# Reading a nanobody's interface with an HxlR family regulator

The starting design is a 126-residue nanobody that sits against its target, a bacterial DNA-binding transcriptional regulator of the HxlR family, mainly through its CDR3 loop.

Target: MPILFRLYADPSLRTSQLRRDMAGISQKMLTQHLRELEADRLIERTDFGEKPLRVEYRLSDRGKQLLPVLIAARSFSLDHG

Starting nanobody: QVQLVESGGGLVQPGGSLRLSCAASGSDFDDNFHGWYRQAPGKQRELVAHISSDGRTDYADSVKGRFTISRDNAKNTVYLQMNSLKPEDTAVYYCNEYDGFYDEDGYSISIGYDSWGQGTQVTVSS

Folding the sequences together gives this model.
Amino acid sequence: MPILFRLYADPSLRTSQLRRDMAGISQKMLTQHLRELEADRLIERTDFGEKPLRVEYRLSDRGKQLLPVLIAARSFSLDHG
Amino acid sequence: QVQLVESGGGLVQPGGSLRLSCAASGSDFDDNFHGWYRQAPGKQRELVAHISSDGRTDYADSVKGRFTISRDNAKNTVYLQMNSLKPEDTAVYYCNEYDGFYDEDGYSISIGYDSWGQGTQVTVSS
């Protein structure tokens, strides 16, 4: 959820702040979450060839459509929690 | 607003040299990764080199040993020194800037979109 929020609502939020907001997770755990979001087709990966090794992650069309629904569901849960 | 302005392109003979500059403003320059890309007519944009916030560099095989990327944090500027230029190096060269990190496999990873310059033309011909 925090990664999707960064991509959707606050693209200026730095990765270091994202990791702090996720209880200080390691870079390995962050990369694992990115892989999981890609597998769910919520983000897209772009590879920039074999060398240099560069990868960009961004919201997919599916992620852009789903995220407002998740935000609304979260807001509903907090109001009833 | 991040703005990136490339300069230093031009016409040069094979075997010659050029130094490209990319001046950045409105960004966290010191904390960002920076790259140079190029696009020849009718081809896809390809990564030429990138430099991490800590100064680690990586190069495409086609330019290794001939090109050197560097950064000057005091001037918010990234450079590409291009030596032993060949006709196949002819392209529009773009710089970019991104919030990057390395994963355990050595991939340079970014989350979100890069900032891009407008490009500078490099032409290598006799």
């Amino acid at each position: 959820m925090p990664i999707l929020f960064r991509l959707y609502a606050d693209p200026s939020l730095r990765t270091s702040q994202l990791r702090r907001d996720m209880a200080g997770i390691s870079q390995k755990m962050l990369t694992q979450h990115l892989r999981e979001l890609e597998a769910d087709r919520l983000i897209e990966r772009t590879d920039f060839g074999e060398k240099p090794l560069r990868v960009e992650y961004r919201l997919s069309d599916r992620g852009k459509q789903l995220l407002p629904v998740l935000i609304a569901a979260r807001s509903f849960s907090l109001d009833h929690g | 607003q991040v703005q990136l302005v490339e300069s230093g392109g031009g016409l040069v003979q094979p075997g010659g040299s050029l130094r490209l500059s990319c001046a950045a403003s409105g960004s966290d320059f010191d904390d960002n990764f920076h790259g140079w890309y190029r696009q020849a007519p009718g081809k896809q944009r390809e990564l030429v080199a990138h430099i991490s916030s800590d100064g680690r560099t990586d190069y495409a095989d086609s330019v290794k040993g001939r090109f050197t990327i560097s950064r000057d944090n005091a001037k918010n500027t990234v450079y590409l020194q291009m030596n032993s230029l060949k006709p196949e190096d002819t392209a529009v060269y773009y710089c970019n800037e991104y919030d990057g990190f390395y994963d355990e496999d050595g991939y340079s990873i970014s989350i979100g979109y890069d900032s891009w310059g407008q490009g500078t033309q490099v032409t290598v011909s006799s």

Residues are numbered sequentially along each chain, not by an antibody scheme. All structures and outcomes here come from computational prediction, not measurement.

The binder's Ser108, Ser110 and Gly112 form backbone hydrogen bonds along the target's Leu53 to Tyr57 stretch. Binder Phe101 and Ile111 lean on target helices, while binder Asp28, Asp99 and Asp114 pair with target arginines. This design is our current lead.

## D58A

Should we consider D58A a downgrade from the current lead? Yes, a predicted downgrade. The binder's Asp58, in CDR2, rests against target Pro52, and with alanine no reliable binding position emerges. A methyl group may be too short to keep that contact.

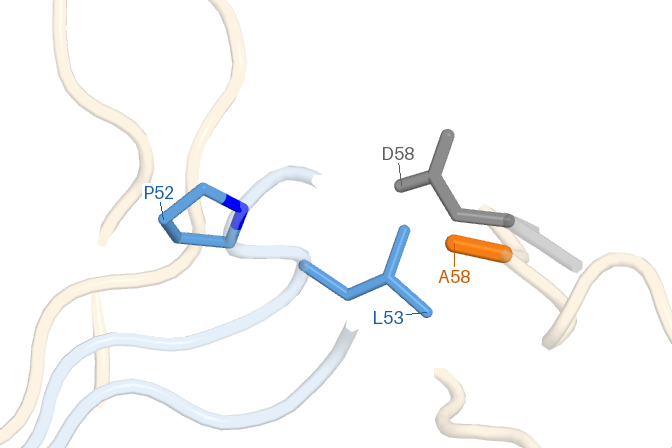
D58A beside target Pro52 and Leu53, with the old side chain gray, the new one orange and target residues blue. Only one of the repeated predictions is pictured each time, with dashes for its possible hydrogen bonds; only those that persist from model to model count as bonds in the text.

## D99Y

True or false: D99Y would outperform the current lead? False, it is predicted to underperform. In CDR3, Asp99 forms salt bridges with target Arg6 and Arg14 and hydrogen-bonds to Thr15. The mutant cannot be placed with confidence, plausibly because a bulky, neutral ring cannot stand in for the carboxylate.

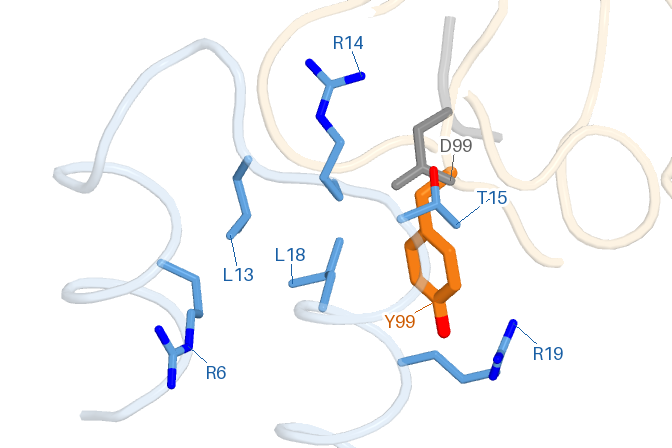
D99Y near target Arg6, Arg14 and Thr15.

## Y98F

In what direction, if any, would Y98F move binding? Predicted binding stays about where it is. Either ring at this CDR3 position lies against target Arg54, so the hydroxyl seems dispensable. We keep tyrosine.

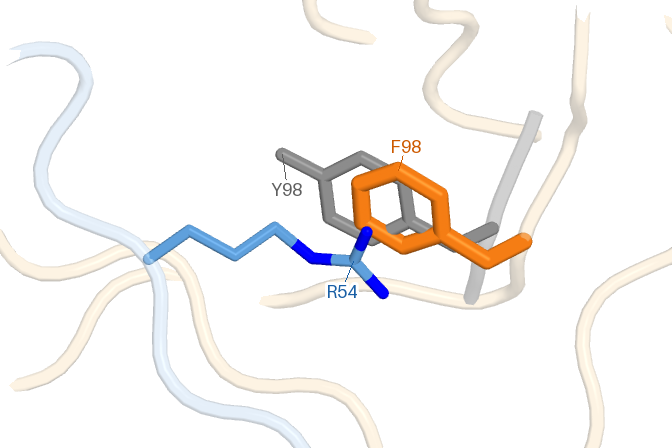
Y98F beside target Arg54.

## Y59F and S110E

Do Y59F and S110E push affinity up or down? Sharply down, by prediction. Tyr59 in CDR2 only grazes target Lys51 and Pro52, whereas Ser110 in CDR3 hydrogen-bonds to Arg54 and pairs with the target strand. The mutant finds no dependable fit. Glutamate might be repelled by target Glu56, but we cannot separate the two replacements.

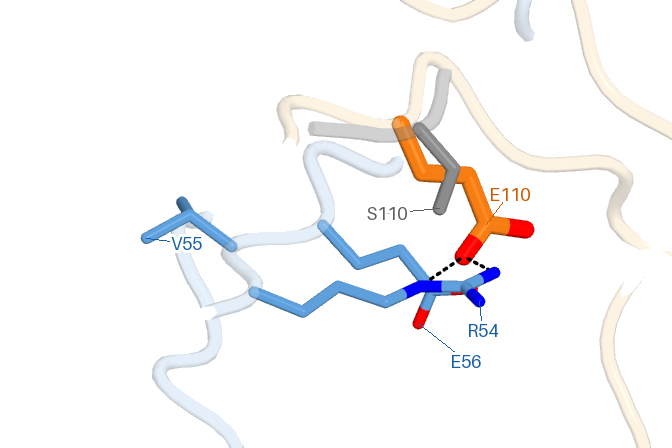
S110E with target Arg54, Val55 and Glu56.

## D58Y and S110Y

Is the mutant with D58Y and S110Y a downgrade? No, a predicted upgrade. Tyr58 keeps the contact with target Pro52. Tyr110 retains serine's hydrogen bonds, adds one to target Glu56, and lies against Val55 and Glu56.

Elsewhere, binder Glu97 gains a salt bridge to target Arg14, binder Asp99 rearranges its hydrogen bonds around Thr15 and Ser16, and framework Tyr37 leaves target Phe48. Broader coverage of the strand may help, though credit belongs to the pair. This becomes the current lead.

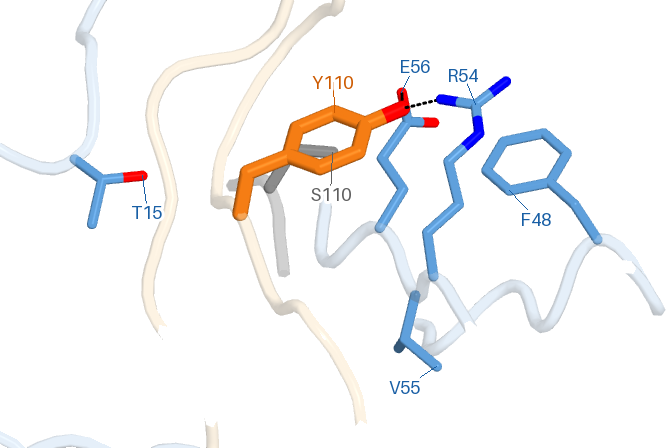
S110Y with target Arg54, Val55 and Glu56.

## S27Q and F101K

True or false: S27Q with F101K would bind better than the current lead? False, it is expected to bind far worse. In CDR1, Ser27 brushes target Arg14, and glutamine makes no lasting contact. Phe101 lies against target Thr15, Gln27 and Leu30, but lysine keeps only Gln27. Binder Asp99 regains a hydrogen bond to Thr15's backbone, yet the lost hydrophobic contact may matter more.

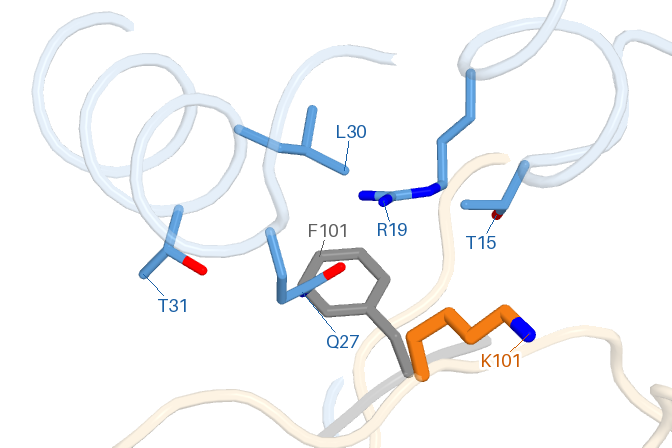
F101K among target Thr15, Gln27 and Leu30.

## D99E and D114S

Which way would D99E and D114S move binding? Steeply downward in the prediction. Asp99 engages target Arg14, Thr15 and Ser16, while Asp114, also in CDR3, bridges to Arg54 despite sitting near the like-charged Glu56. No convincing complex results. Lengthening one acid could disturb its hydrogen bonds, and removing the other forfeits a salt bridge; either might be responsible.

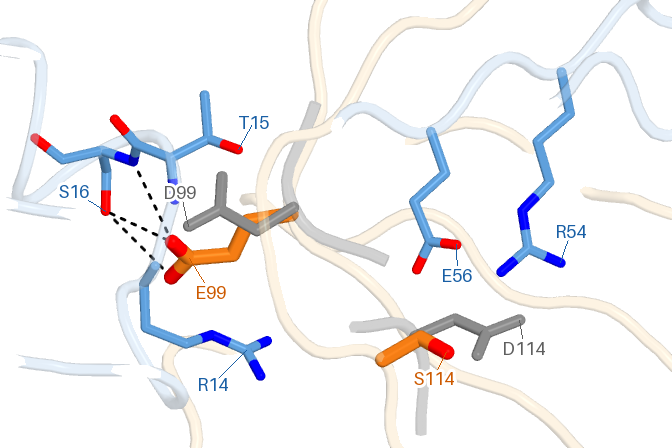
D99E and D114S with target Arg14, Thr15, Ser16, Arg54 and Glu56.

## I111V

What is your opinion: does I111V push affinity up or down? Up, as modelled. Ile111 touches target Leu7, Leu30 and Leu34. Valine gives up Leu30 but nestles against Thr15 and Leu18, keeping the other leucines and the backbone hydrogen bond to Thr15. The smaller branched side chain seems to seat better in this hydrophobic pocket. The mutant becomes the current lead, carrying Tyr58, Tyr110 and Val111.

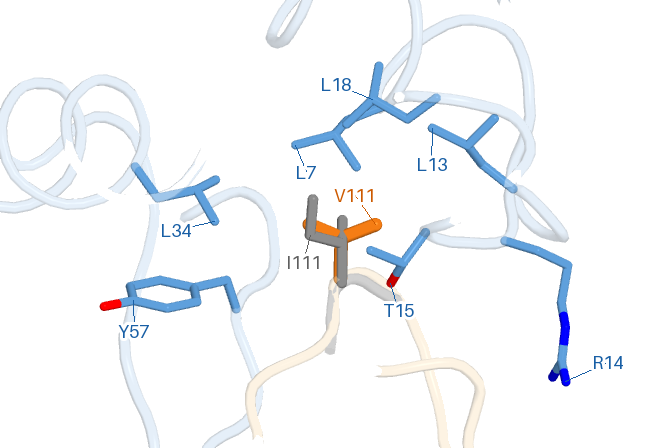
I111V among target Leu7, Thr15, Leu18 and Leu34.

## F101I

Should F101I count as a downgrade? Yes, a large predicted one. Phe101 covers target Thr15, Gln27 and Leu30, and with isoleucine the binder has no well-defined placement. Hydrophobicity alone is apparently insufficient; the ring's breadth and reach may be needed.

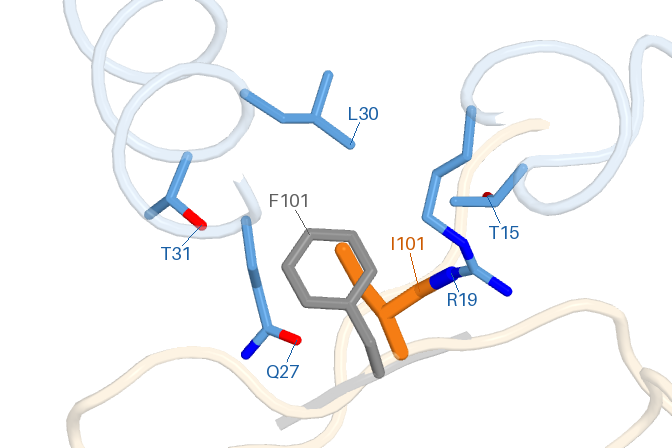
F101I among target Thr15, Gln27 and Leu30.

## D31L

True or false: D31L would beat the current lead? False, it is predicted to fall far behind. Asp31, in CDR1, now only skims target Ser16, yet the leucine mutant has no trustworthy binding position. So faint a contact does not explain the loss.

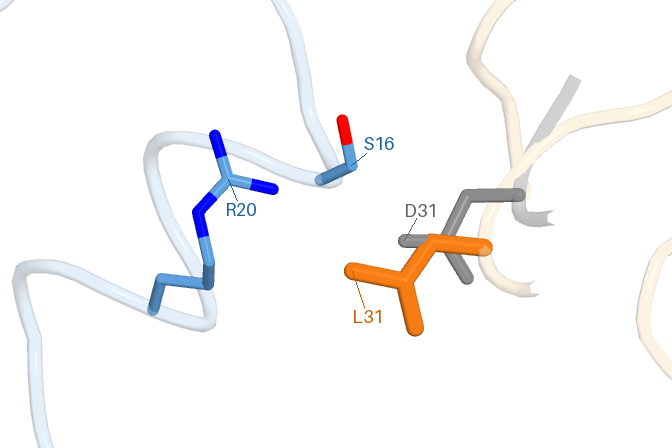
D31L near target Ser16 and Arg20.

## I109L

Where, if anywhere, would I109L take binding? Far downward, the prediction says. Ile109, in CDR3, fits against target Thr31, Val55 and Tyr57, and leucine leaves the complex unresolved. These side chains are isomers, which points to shape: isoleucine branches nearer the backbone and favors an extended strand.

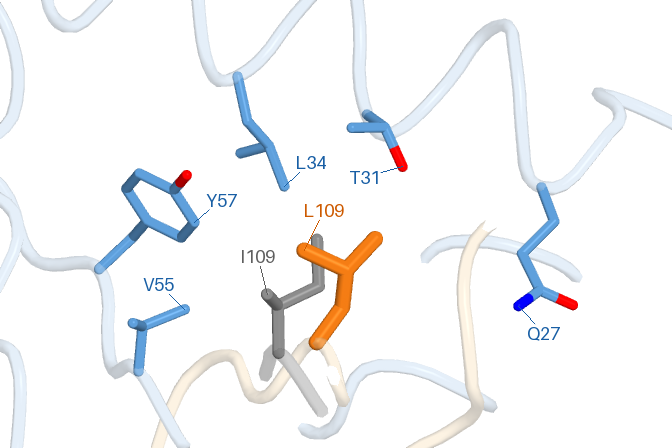
I109L among target Thr31, Val55 and Tyr57.

## Y98E and I109T

Would you say Y98E and I109T raise or lower affinity? They lower predicted affinity greatly, and no secure fit appears. Glutamate removes the ring lying against target Arg54. Threonine keeps isoleucine's branching but brings a smaller, polar group to target Val55 and Tyr57. Either loss of nonpolar surface could contribute.

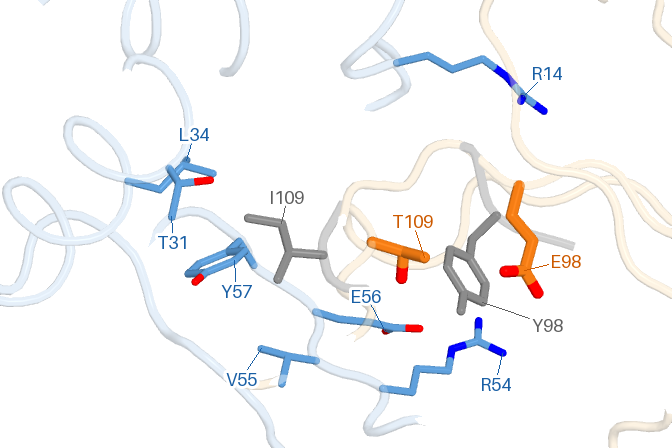
I109T and Y98E with target Thr31, Arg54, Val55 and Tyr57.

## E97D and D99W

Are E97D and D99W a step down from the current lead? Yes, a long step down in the prediction. Glu97 and Asp99, both in CDR3, form salt bridges with target Arg14, and the mutant's placement is uncertain. Shortening one acid while exchanging the other for a large ring could undo both bridges.

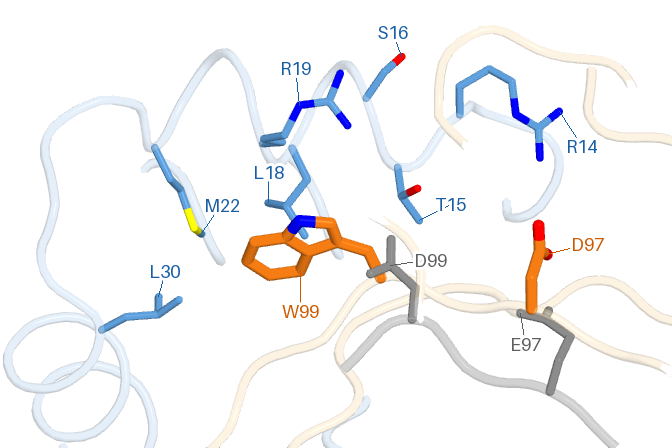
D99W and E97D with target Arg14, Thr15 and Ser16.

## Y107F and Y113W

True or false: Y107F with Y113W would outperform the current lead? False, the mutant is predicted to do far worse. In CDR3, Tyr107 rests on target Leu53 and Val55, and Tyr113 on Arg58. Both positions stay aromatic, yet no reliable complex emerges. The contacts do not reveal whether the missing hydroxyl or the larger ring is responsible.

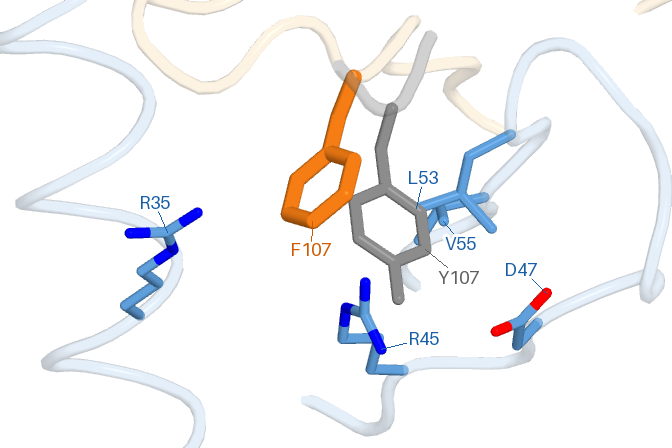
Y107F beside target Leu53 and Val55.

## D99Q

In what direction would D99Q move binding? Strongly downward, as computed, with no settled fit. Glutamine can still hydrogen-bond, but it is longer than aspartate and cannot form the salt bridge with target Arg14. Taken with the other replacements here, this suggests that both charge and short reach matter.

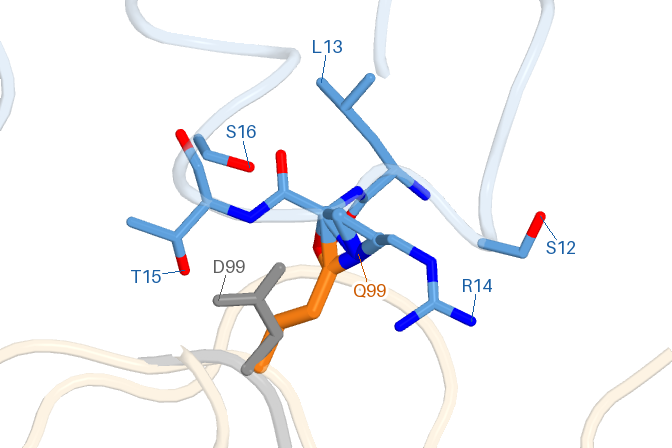
D99Q beside target Arg14, Thr15 and Ser16.

## Y107H and V111G

Do Y107H and V111G send affinity up or down? Far down, by prediction, and the binder cannot be placed reliably. Histidine offers target Leu53 and Val55 a smaller, more polar ring. Glycine would empty the pocket formed by target Leu7, Leu18 and Leu34 and loosen the loop. Both are plausible causes.

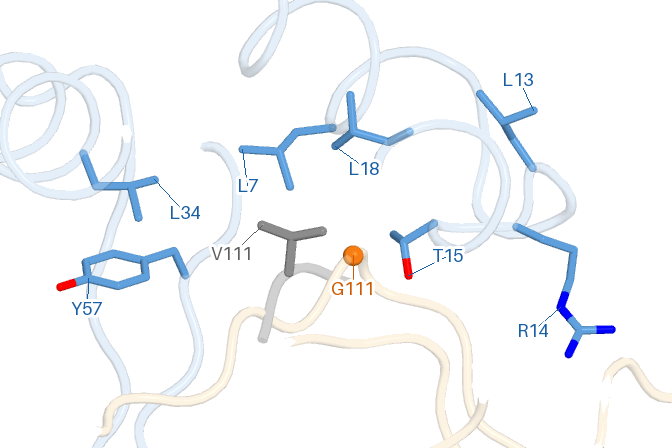
V111G among target Leu7, Thr15, Leu18 and Leu34.

## What this target wants

The best design carries D58Y, S110Y and I111V. It is predicted to bind far better than the start, with moderate confidence in its interface.

Final nanobody: QVQLVESGGGLVQPGGSLRLSCAASGSDFDDNFHGWYRQAPGKQRELVAHISSDGRTYYADSVKGRFTISRDNAKNTVYLQMNSLKPEDTAVYYCNEYDGFYDEDGYSIYVGYDSWGQGTQVTVSS

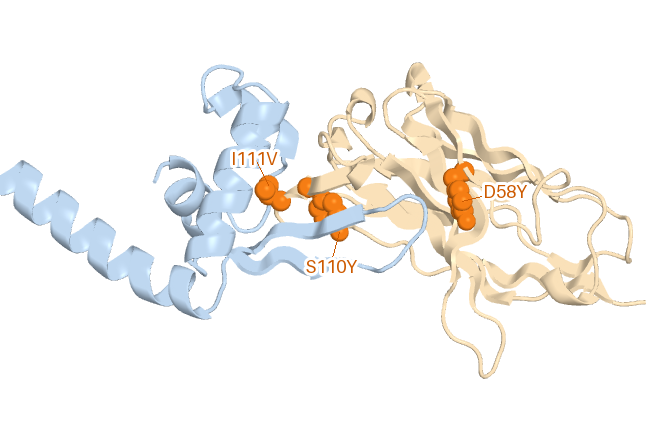
The final complex, with the target pale blue, the binder pale orange and side chains that differ from the start as orange spheres.

The predictions favor a CDR3 that pairs its backbone with the target's Leu53 to Tyr57 stretch and fits closely against the neighboring helices. On the binder, that means isoleucine at 109, compact valine at 111 and a phenylalanine ring at 101. Tyrosines at 58 and 110 are favored together, while 98 accepts either tyrosine or phenylalanine.

Acidic side chains complement the target's positive charges. Binder Asp99, facing target Arg14, has the strongest support. The final model also pairs binder Glu97 with Arg14, Asp114 with Arg54, Asp28 with Arg20, Glu104 with Lys28, and Asp103 and Asp105 with Arg35, though none of these is tested alone.

The predictions discourage replacing Asp99, trimming position 58 to alanine, or putting leucine at 31. Tyr107 and Tyr113 are safest kept, although the evidence comes only from paired replacements. Even mild-looking swaps call for caution: I109L and F101I preserve hydrophobic character, yet each is predicted to weaken binding greatly.